# Designing a minibinder against a Streptomyces DUF1905 protein

The target was a DUF1905 domain-containing protein from an unclassified Streptomyces.

Target sequence: MFGDSGYLGCARLVVEGEVTRVAPVSGGAEVWVTLRVTHTYKADRPAKEAVVALTGPLGFGVGDHVLVAVPRRADGTGAWLVGERAIAPQRDRIARALPASRAAACG

Starting minibinder sequence: MNRLADGDYLFEIDGEYVAIRDRRSSRIIAGYRIDADGELSEMVNDWLEDIDDPALRRRLERMFDRMVEIVRRDPERRDSLTIDDLR

Modelled complex:
Amino acid sequence: MFGDSGYLGCARLVVEGEVTRVAPVSGGAEVWVTLRVTHTYKADRPAKEAVVALTGPLGFGVGDHVLVAVPRRADGTGAWLVGERAIAPQRDRIARALPASRAAACG
Amino acid sequence: MNRLADGDYLFEIDGEYVAIRDRRSSRIIAGYRIDADGELSEMVNDWLEDIDDPALRRRLERMFDRMVEIVRRDPERRDSLTIDDLR
Repeated sequence: MFGDSGYLGCARLVVEGEVTRVAPVSGGAEVWVTLRVTHTYKADRPAKEAVVALTGPLGFGVGDHVLVAVPRRADGTGAWLVGERAIAPQRDRIARALPASRAAACG
Repeated sequence: MNRLADGDYLFEIDGEYVAIRDRRSSRIIAGYRIDADGELSEMVNDWLEDIDDPALRRRLERMFDRMVEIVRRDPERRDSLTIDDLR
């Protein structure tokens, strides 16, 4: 997924960061997550902080290092990985896939 | 939590967070975190662009901007706001 140019081409945000806040949405399936961004692979507006709404059980919490992709479309699939062991193999895959992803159509 | 209905959309106020929810998909499609100083952090998951009808999109944006401004400037109103306050 993270190494797929089609998926990356239809992501609005692809970043690594430390989780600084986690707040479940009352009455919903989402969780508000705030990241202190440590590395940006792709962002419409790069920033040191990202606030995202993620669906379902996260498997991570405050203090964890994560790699997150947010889809450009509402019906798109978000993705995340937790911890260095899971993230490290993906860094080179993302770097290799990003150039081609810029030519991919999102739609 | 305060939840204000306008057709297929819900305008939600939940602690530090304000959002629009699409009732059909049950997904949050826009949001902000408002800190204690009133500073906004915009949600990256902004899918108002997926709304094909430009008039509807602009109306939702205006209503959301109005809700955010009211809540930011007058936090005591968050539990008493009504949908008519946003129109």

All structures and binding outcomes described here are predictions, and none was checked by experiment.

## Binder position 47 and the central strands

The first variant put tyrosine in place of the binder's Trp47, and computed binding went up. In this loop, tryptophan had hydrogen-bonded to the backbone of target Pro71 and Arg72 and lain against Pro71, Arg73 and Ala74. Tyrosine kept the Pro71 bond and rested along Arg72, Arg73 and Ala74, so its smaller ring may have fitted this stretch more comfortably. The variant became the working design.

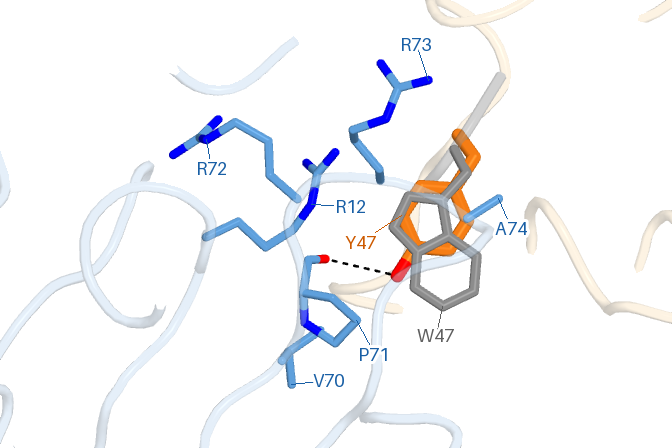
Tyrosine in place of Trp47 near target Pro71 to Ala74, with the old side chain gray, the new one orange and target residues blue. The close-ups each come from a single predicted structure, whose polar contacts are dashed; the text goes by what most predictions agree on, which may be fewer bonds.

Isoleucine in place of Val18, phenylalanine in place of Arg33 and methionine in place of Tyr47 together sharply decreased predicted affinity. No reliable complex emerged. Val18 had only grazed target Trp32, but Arg33, on a strand, had made a hydrogen bond to target Thr34 and a salt bridge to target Glu49. Phenylalanine can make neither, and methionine lacks tyrosine's ring and hydroxyl, so either replacement could have been costly.

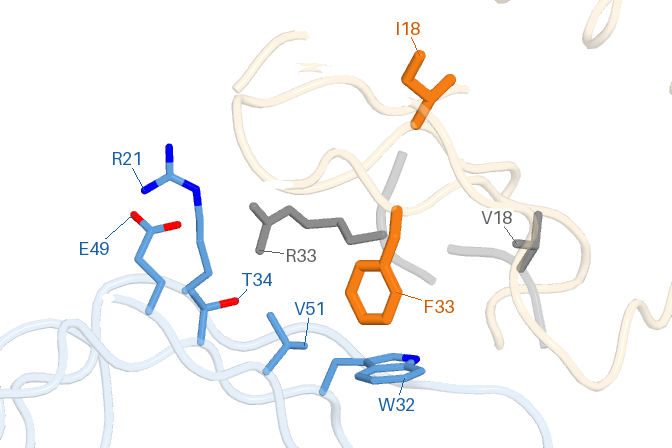
Phenylalanine in place of Arg33 and isoleucine in place of Val18, with target Arg21, Trp32, Thr34 and Glu49.

With leucine in place of the binder's Glu16, computed binding was essentially unchanged. The glutamate, in a loop, had formed a salt bridge with target Arg21, which leucine hardly reached. That charge pair apparently contributed little, and the working design kept Glu16.

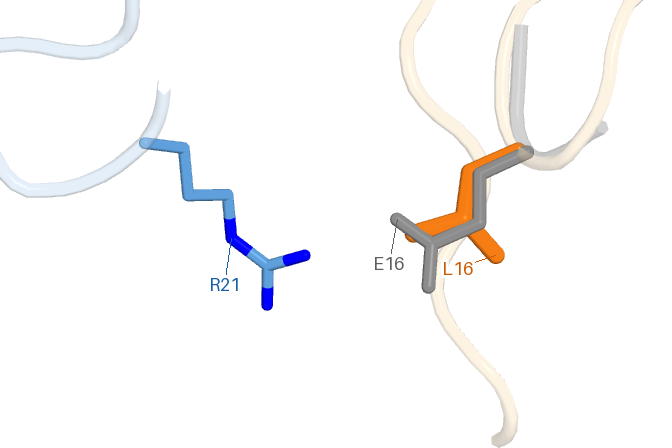
Leucine in place of Glu16 beside target Arg21.

A variant with histidine in place of the binder's Arg21 and phenylalanine in place of Val44 was strongly disfavored by the calculation, which found no dependable pose. The arginine had reached from a strand to pair with target Glu30, a job for which the shorter, mostly neutral histidine is poorly suited. Val44 had nestled among target Arg12, Leu13, Val52 and Val70, where a phenyl ring might not fit. The two effects could not be separated.

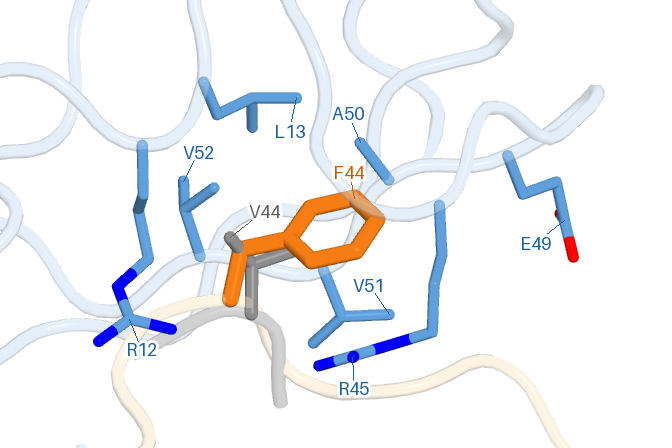
Phenylalanine in place of Val44, with target Arg12, Leu13, Val51 and Val52.

Aspartate in place of the binder's Gly31 was predicted to make binding far weaker, and the complex could no longer be modelled with confidence. This strand glycine had only brushed target Trp32. Its lack of a side chain probably left room for the indole ring, whereas aspartate would bring both bulk and a charge that is costly to bury.

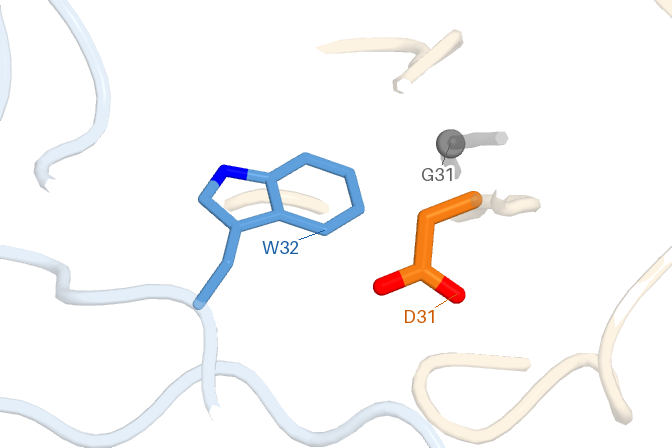
Aspartate in place of Gly31 next to target Trp32.

Computed binding also fell steeply with tryptophan in place of Ala19, lysine in place of Ile28 and isoleucine in place of Ser41. Ala19 and Ile28 had both lain against target Trp32, with Ile28 also contacting target Glu30, while Ser41 had hydrogen-bonded to target Glu49. No convincing arrangement remained. Crowding or added charge near Trp32 was a plausible cause, though none of these strand replacements was tested alone.

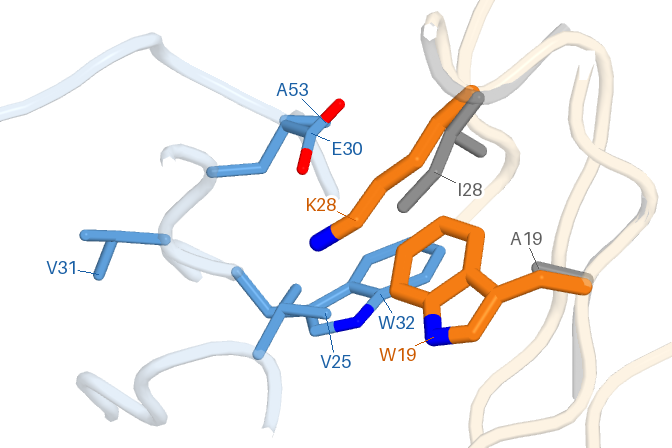
Lysine in place of Ile28 and tryptophan in place of Ala19, laid onto the earlier design's pose near target Val25, Glu30 and Trp32.

## Binder positions 41 to 45 and the flanking charges

The variant carrying proline in place of Ser41 and leucine in place of Asn45 was predicted to bind more weakly. Proline gave up the hydrogen bond to target Glu49. Asn45 had bonded to the backbone of target Ala53 and touched Val70, whereas leucine lay against target Trp32. The backbone hydrogen bond between binder Val44 and target Val51 also disappeared, as did the one from binder Ile28 to target Glu30, suggesting a disturbance beyond the replaced side chains.

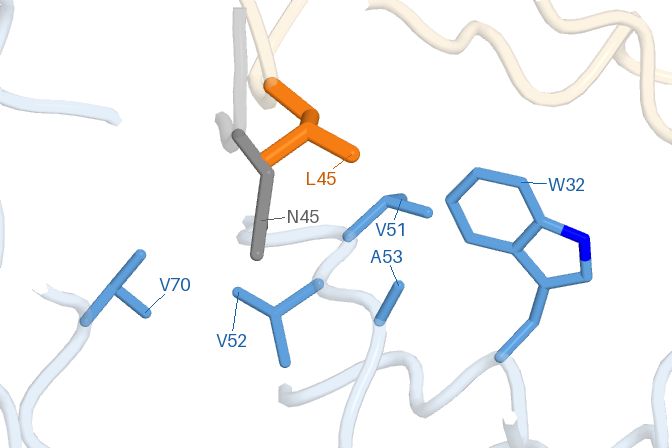
Leucine in place of Asn45, with target Trp32, Ala53 and Val70.

Glutamate in place of Arg33, combined with isoleucine in place of Val44, caused a large decrease in predicted affinity. Isoleucine preserved valine's contacts and added a backbone hydrogen bond to target Arg12. Glu33 kept the bond to target Thr34 and paired with target Arg21, but it now faced the like charge of target Glu49, arginine's former partner. The charge reversal was the more obvious suspect, although the extra bulk at position 44 could not be excluded.

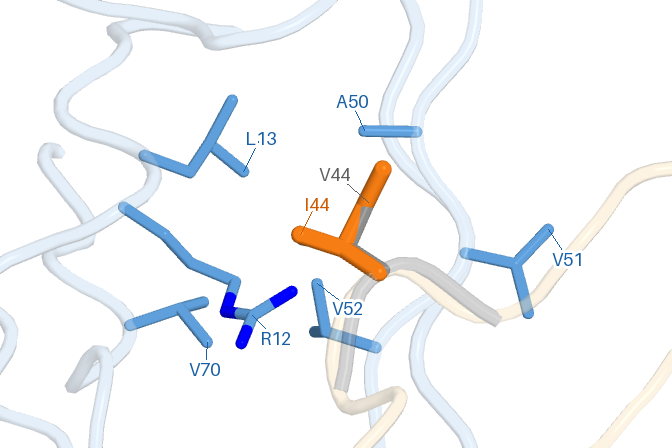
Isoleucine in place of Val44 among target Arg12, Leu13, Val52 and Val70.

Aspartate in place of the binder's Glu16 left predicted affinity about level, and the replacement was not kept. The shorter acid lost the salt bridge and made only glancing contact with target Arg21. Like the leucine variant, it suggested that this pairing was dispensable.

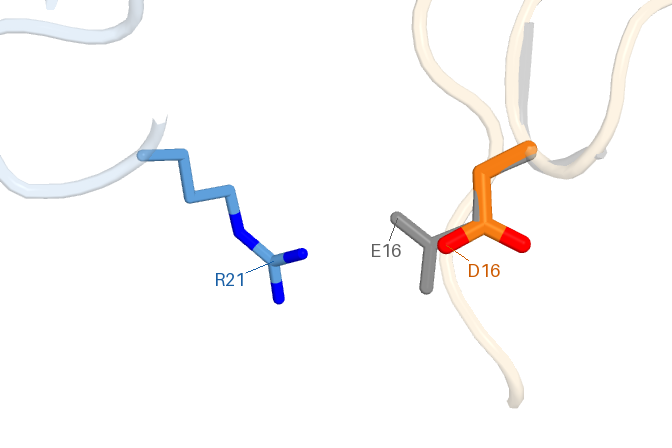
Aspartate in place of Glu16 beside target Arg21.

With lysine in place of Arg27 and glutamine in place of Asn45, the binder was predicted to bind much more tightly. Gln45 retained the hydrogen bond to the backbone of target Ala53 and lay against Val52 and Val70, while binder Val44 lost touch with Val70. Lys27, on a strand, gave up arginine's bond to the backbone of target Ala74. The longer amide may have combined hydrogen bonding and packing better, but the gain belonged to the pair, and both replacements entered the working design.

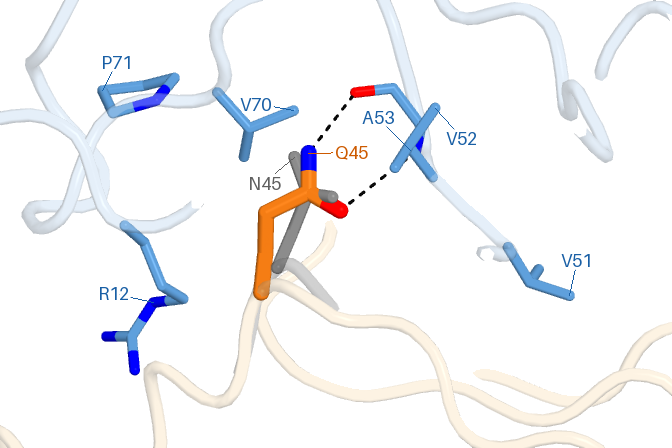
Glutamine in place of Asn45, with target Val52, Ala53 and Val70.

Threonine in place of the binder's Ser41 made no appreciable difference to computed binding. The hydrogen bond to target Glu49 gave way to contact with target Val51, which binder Arg33 now touched as well. The added packing may have offset the lost bond. Serine stayed in the working design.

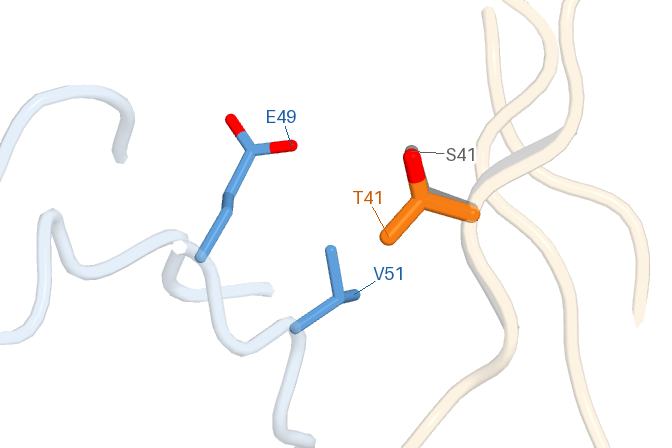
Threonine in place of Ser41 near target Glu49 and Val51.

Predicted affinity decreased with alanine in place of the binder's Val44. The backbone hydrogen bond to target Val51 survived, but the packing against target Arg12, Leu13 and Val52 was gone. This single replacement indicated that the loop needed enough nonpolar side chain to fill the patch, in addition to its backbone pairing.

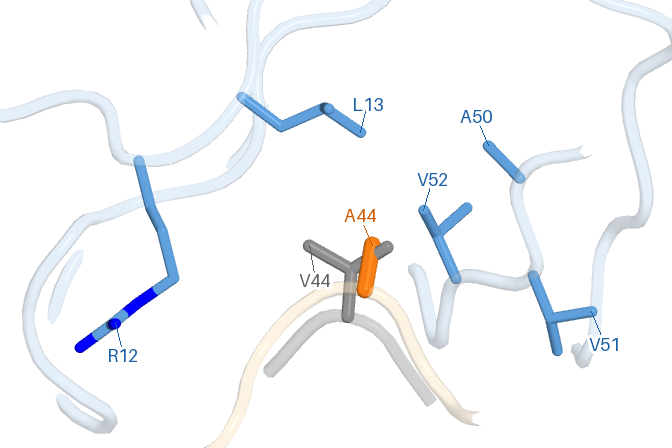
Alanine in place of Val44, with target Arg12, Leu13, Val51 and Val52.

## The target's Arg72 loop and the surrounding surface

Valine in place of Ile28 together with glutamate in place of Tyr47 was heavily disfavored by the calculation. The binding geometry became uncertain. Valine offered less surface to target Glu30 and Trp32, and glutamate removed the ring that had lain along target Arg72 to Ala74. Either loss may have mattered, and an acid near two target arginines did not rescue the combination.

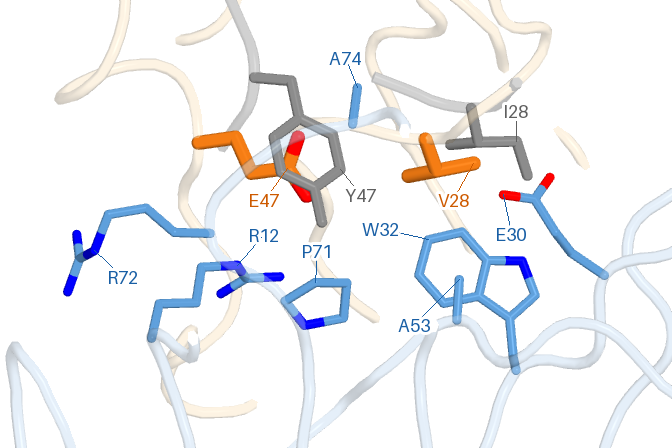
Glutamate in place of Tyr47 and valine in place of Ile28, with target Glu30, Trp32, Arg72 and Ala74.

Returning to tryptophan in place of Tyr47 sent computed binding far down. The indole recovered its original contacts, including hydrogen bonds to the backbone of both target Pro71 and Arg72, but did not pack against Arg72 as tyrosine had. The direction agreed with the first variant, although the contacts did not explain so large a drop.

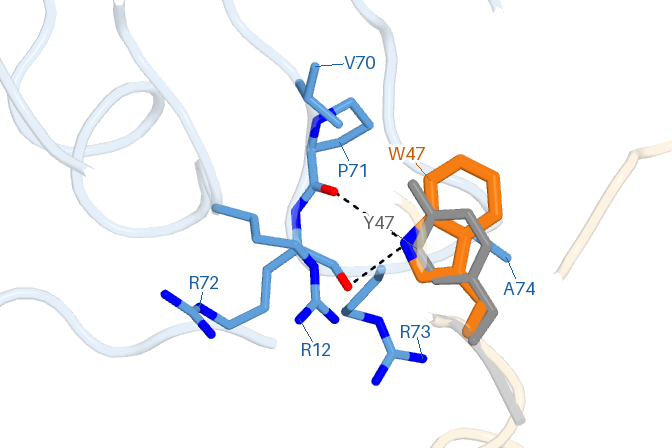
Tryptophan in place of Tyr47 beside target Pro71 to Ala74.

When tryptophan in place of Tyr47 came with threonine in place of the binder's Ser26 and tyrosine in place of Asp46, predicted affinity roughly matched that of the working design, which was retained. Trp47 made the same contacts as before, and Thr26, like serine, only skimmed target Glu30. Tyr46 made a backbone hydrogen bond to target Arg12, and binder Val44 regained target Val70. The accompanying replacements seemed to compensate, so the cost of tryptophan depended on its context.

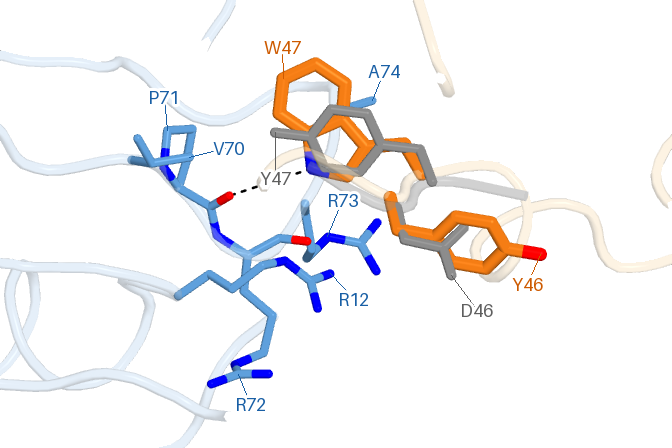
Tryptophan in place of Tyr47 and tyrosine in place of Asp46, with target Arg12 and Pro71 to Ala74.

The calculation favored a variant with serine in place of Ala19, alanine in place of Met43 and glutamate in place of Asp50. Ser19 and Ala43 both stayed against target Trp32. In the binder's loop, Asp50 had been barely within reach of the target, whereas the longer Glu50 lay against target Arg73 and Ala74 and hydrogen-bonded to the Ala74 backbone. Binder Val44 also picked up target Val70, and Gln45 picked up packing with Ala53. Glutamate's reach may have helped, but it was not tested alone. All three replacements were carried forward.

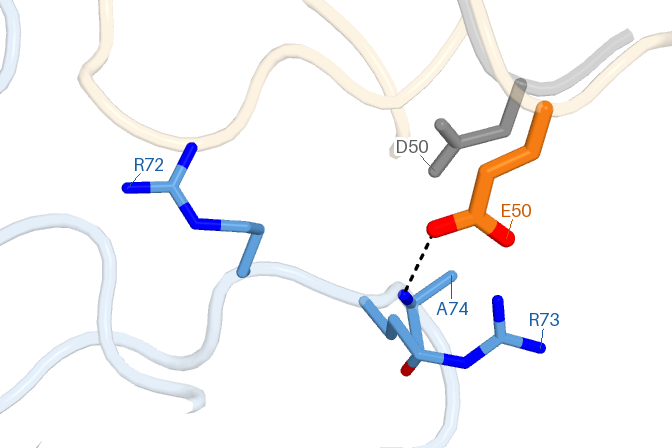
Glutamate in place of Asp50 near target Arg72, Arg73 and Ala74.

Lysine in place of the binder's Gln45 was predicted to bind far more weakly. Glutamine's bond to the target Ala53 backbone and its packing with Val52, Ala53 and Val70 vanished, and lysine lay against target Arg12 instead. Binder Arg33 also lost its bond to target Thr34. A positive charge probably suited this largely nonpolar patch beside an arginine poorly, and lysine, like leucine earlier, failed to reproduce the amide's hydrogen bond.

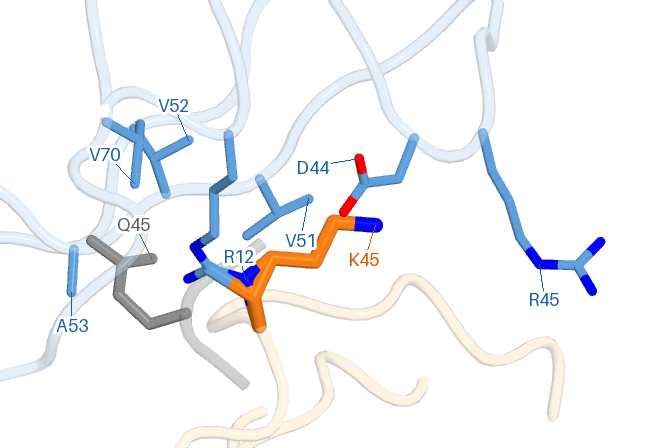
Lysine in place of Gln45, with target Arg12, Val52, Ala53 and Val70.

Computed binding held about steady with tyrosine in place of Met1 and arginine in place of Glu42. Tyr1 rested on target Ser26 as methionine had. Glu42 had scarcely contacted target Val51, and Arg42 came near the like charge of target Arg45 without an evident net penalty. Neither replacement was adopted.

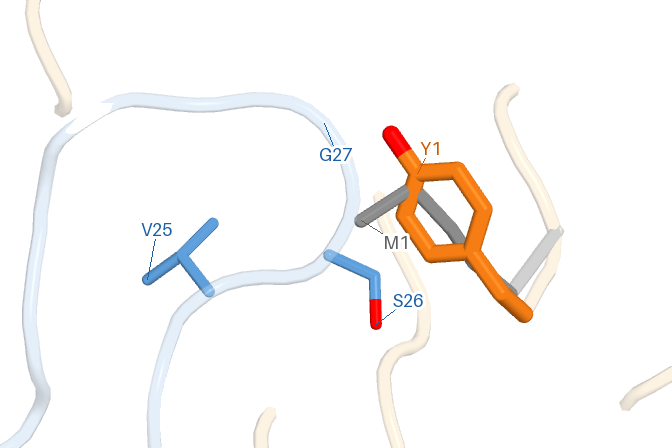
Tyrosine in place of Met1 beside target Val25, Ser26 and Gly27.

## What the target wants from a binder

The best design overall carried Ser19, Lys27, Ala43, Gln45, Tyr47 and Glu50. Its interface was modelled with confidence, and it was predicted to bind much more tightly than the starting design.

Final sequence: MNRLADGDYLFEIDGEYVSIRDRRSSKIIAGYRIDADGELSEAVQDYLEEIDDPALRRRLERMFDRMVEIVRRDPERRDSLTIDDLR

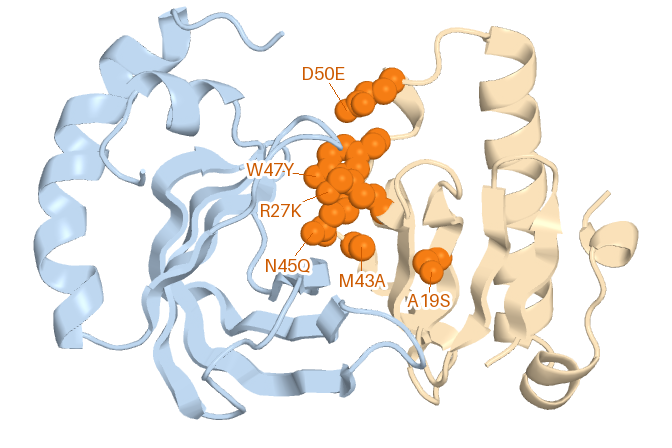
The final complex, with the target pale blue, the binder pale orange and the side chains that differ from the start as orange spheres.

The clearest preferences lay in the binder's loop. The predictions favored valine at 44, packed against target Leu13 and Val52 with its backbone paired to Val51; an amide at 45, with glutamine in the best design, bonded to the target Ala53 backbone; and tyrosine at 47 along target Pro71 to Ala74. They disfavored alanine at 44, lysine at 45 and, unless other replacements compensated, tryptophan at 47. Glutamate at 50 and lysine at 27, both beside target Ala74, were favored only as parts of combinations.

Around target Trp32, the predictions favored glycine at binder position 31, where aspartate should be avoided, and were consistent with small residues at 19 and 43 and isoleucine at 28. They also supported keeping binder Arg21 and Arg33 opposite target Glu30 and Glu49, though these arginines were only ever replaced alongside other residues. Binder positions 1, 16 and 42, and the choice of serine or threonine at 41, made little predicted difference.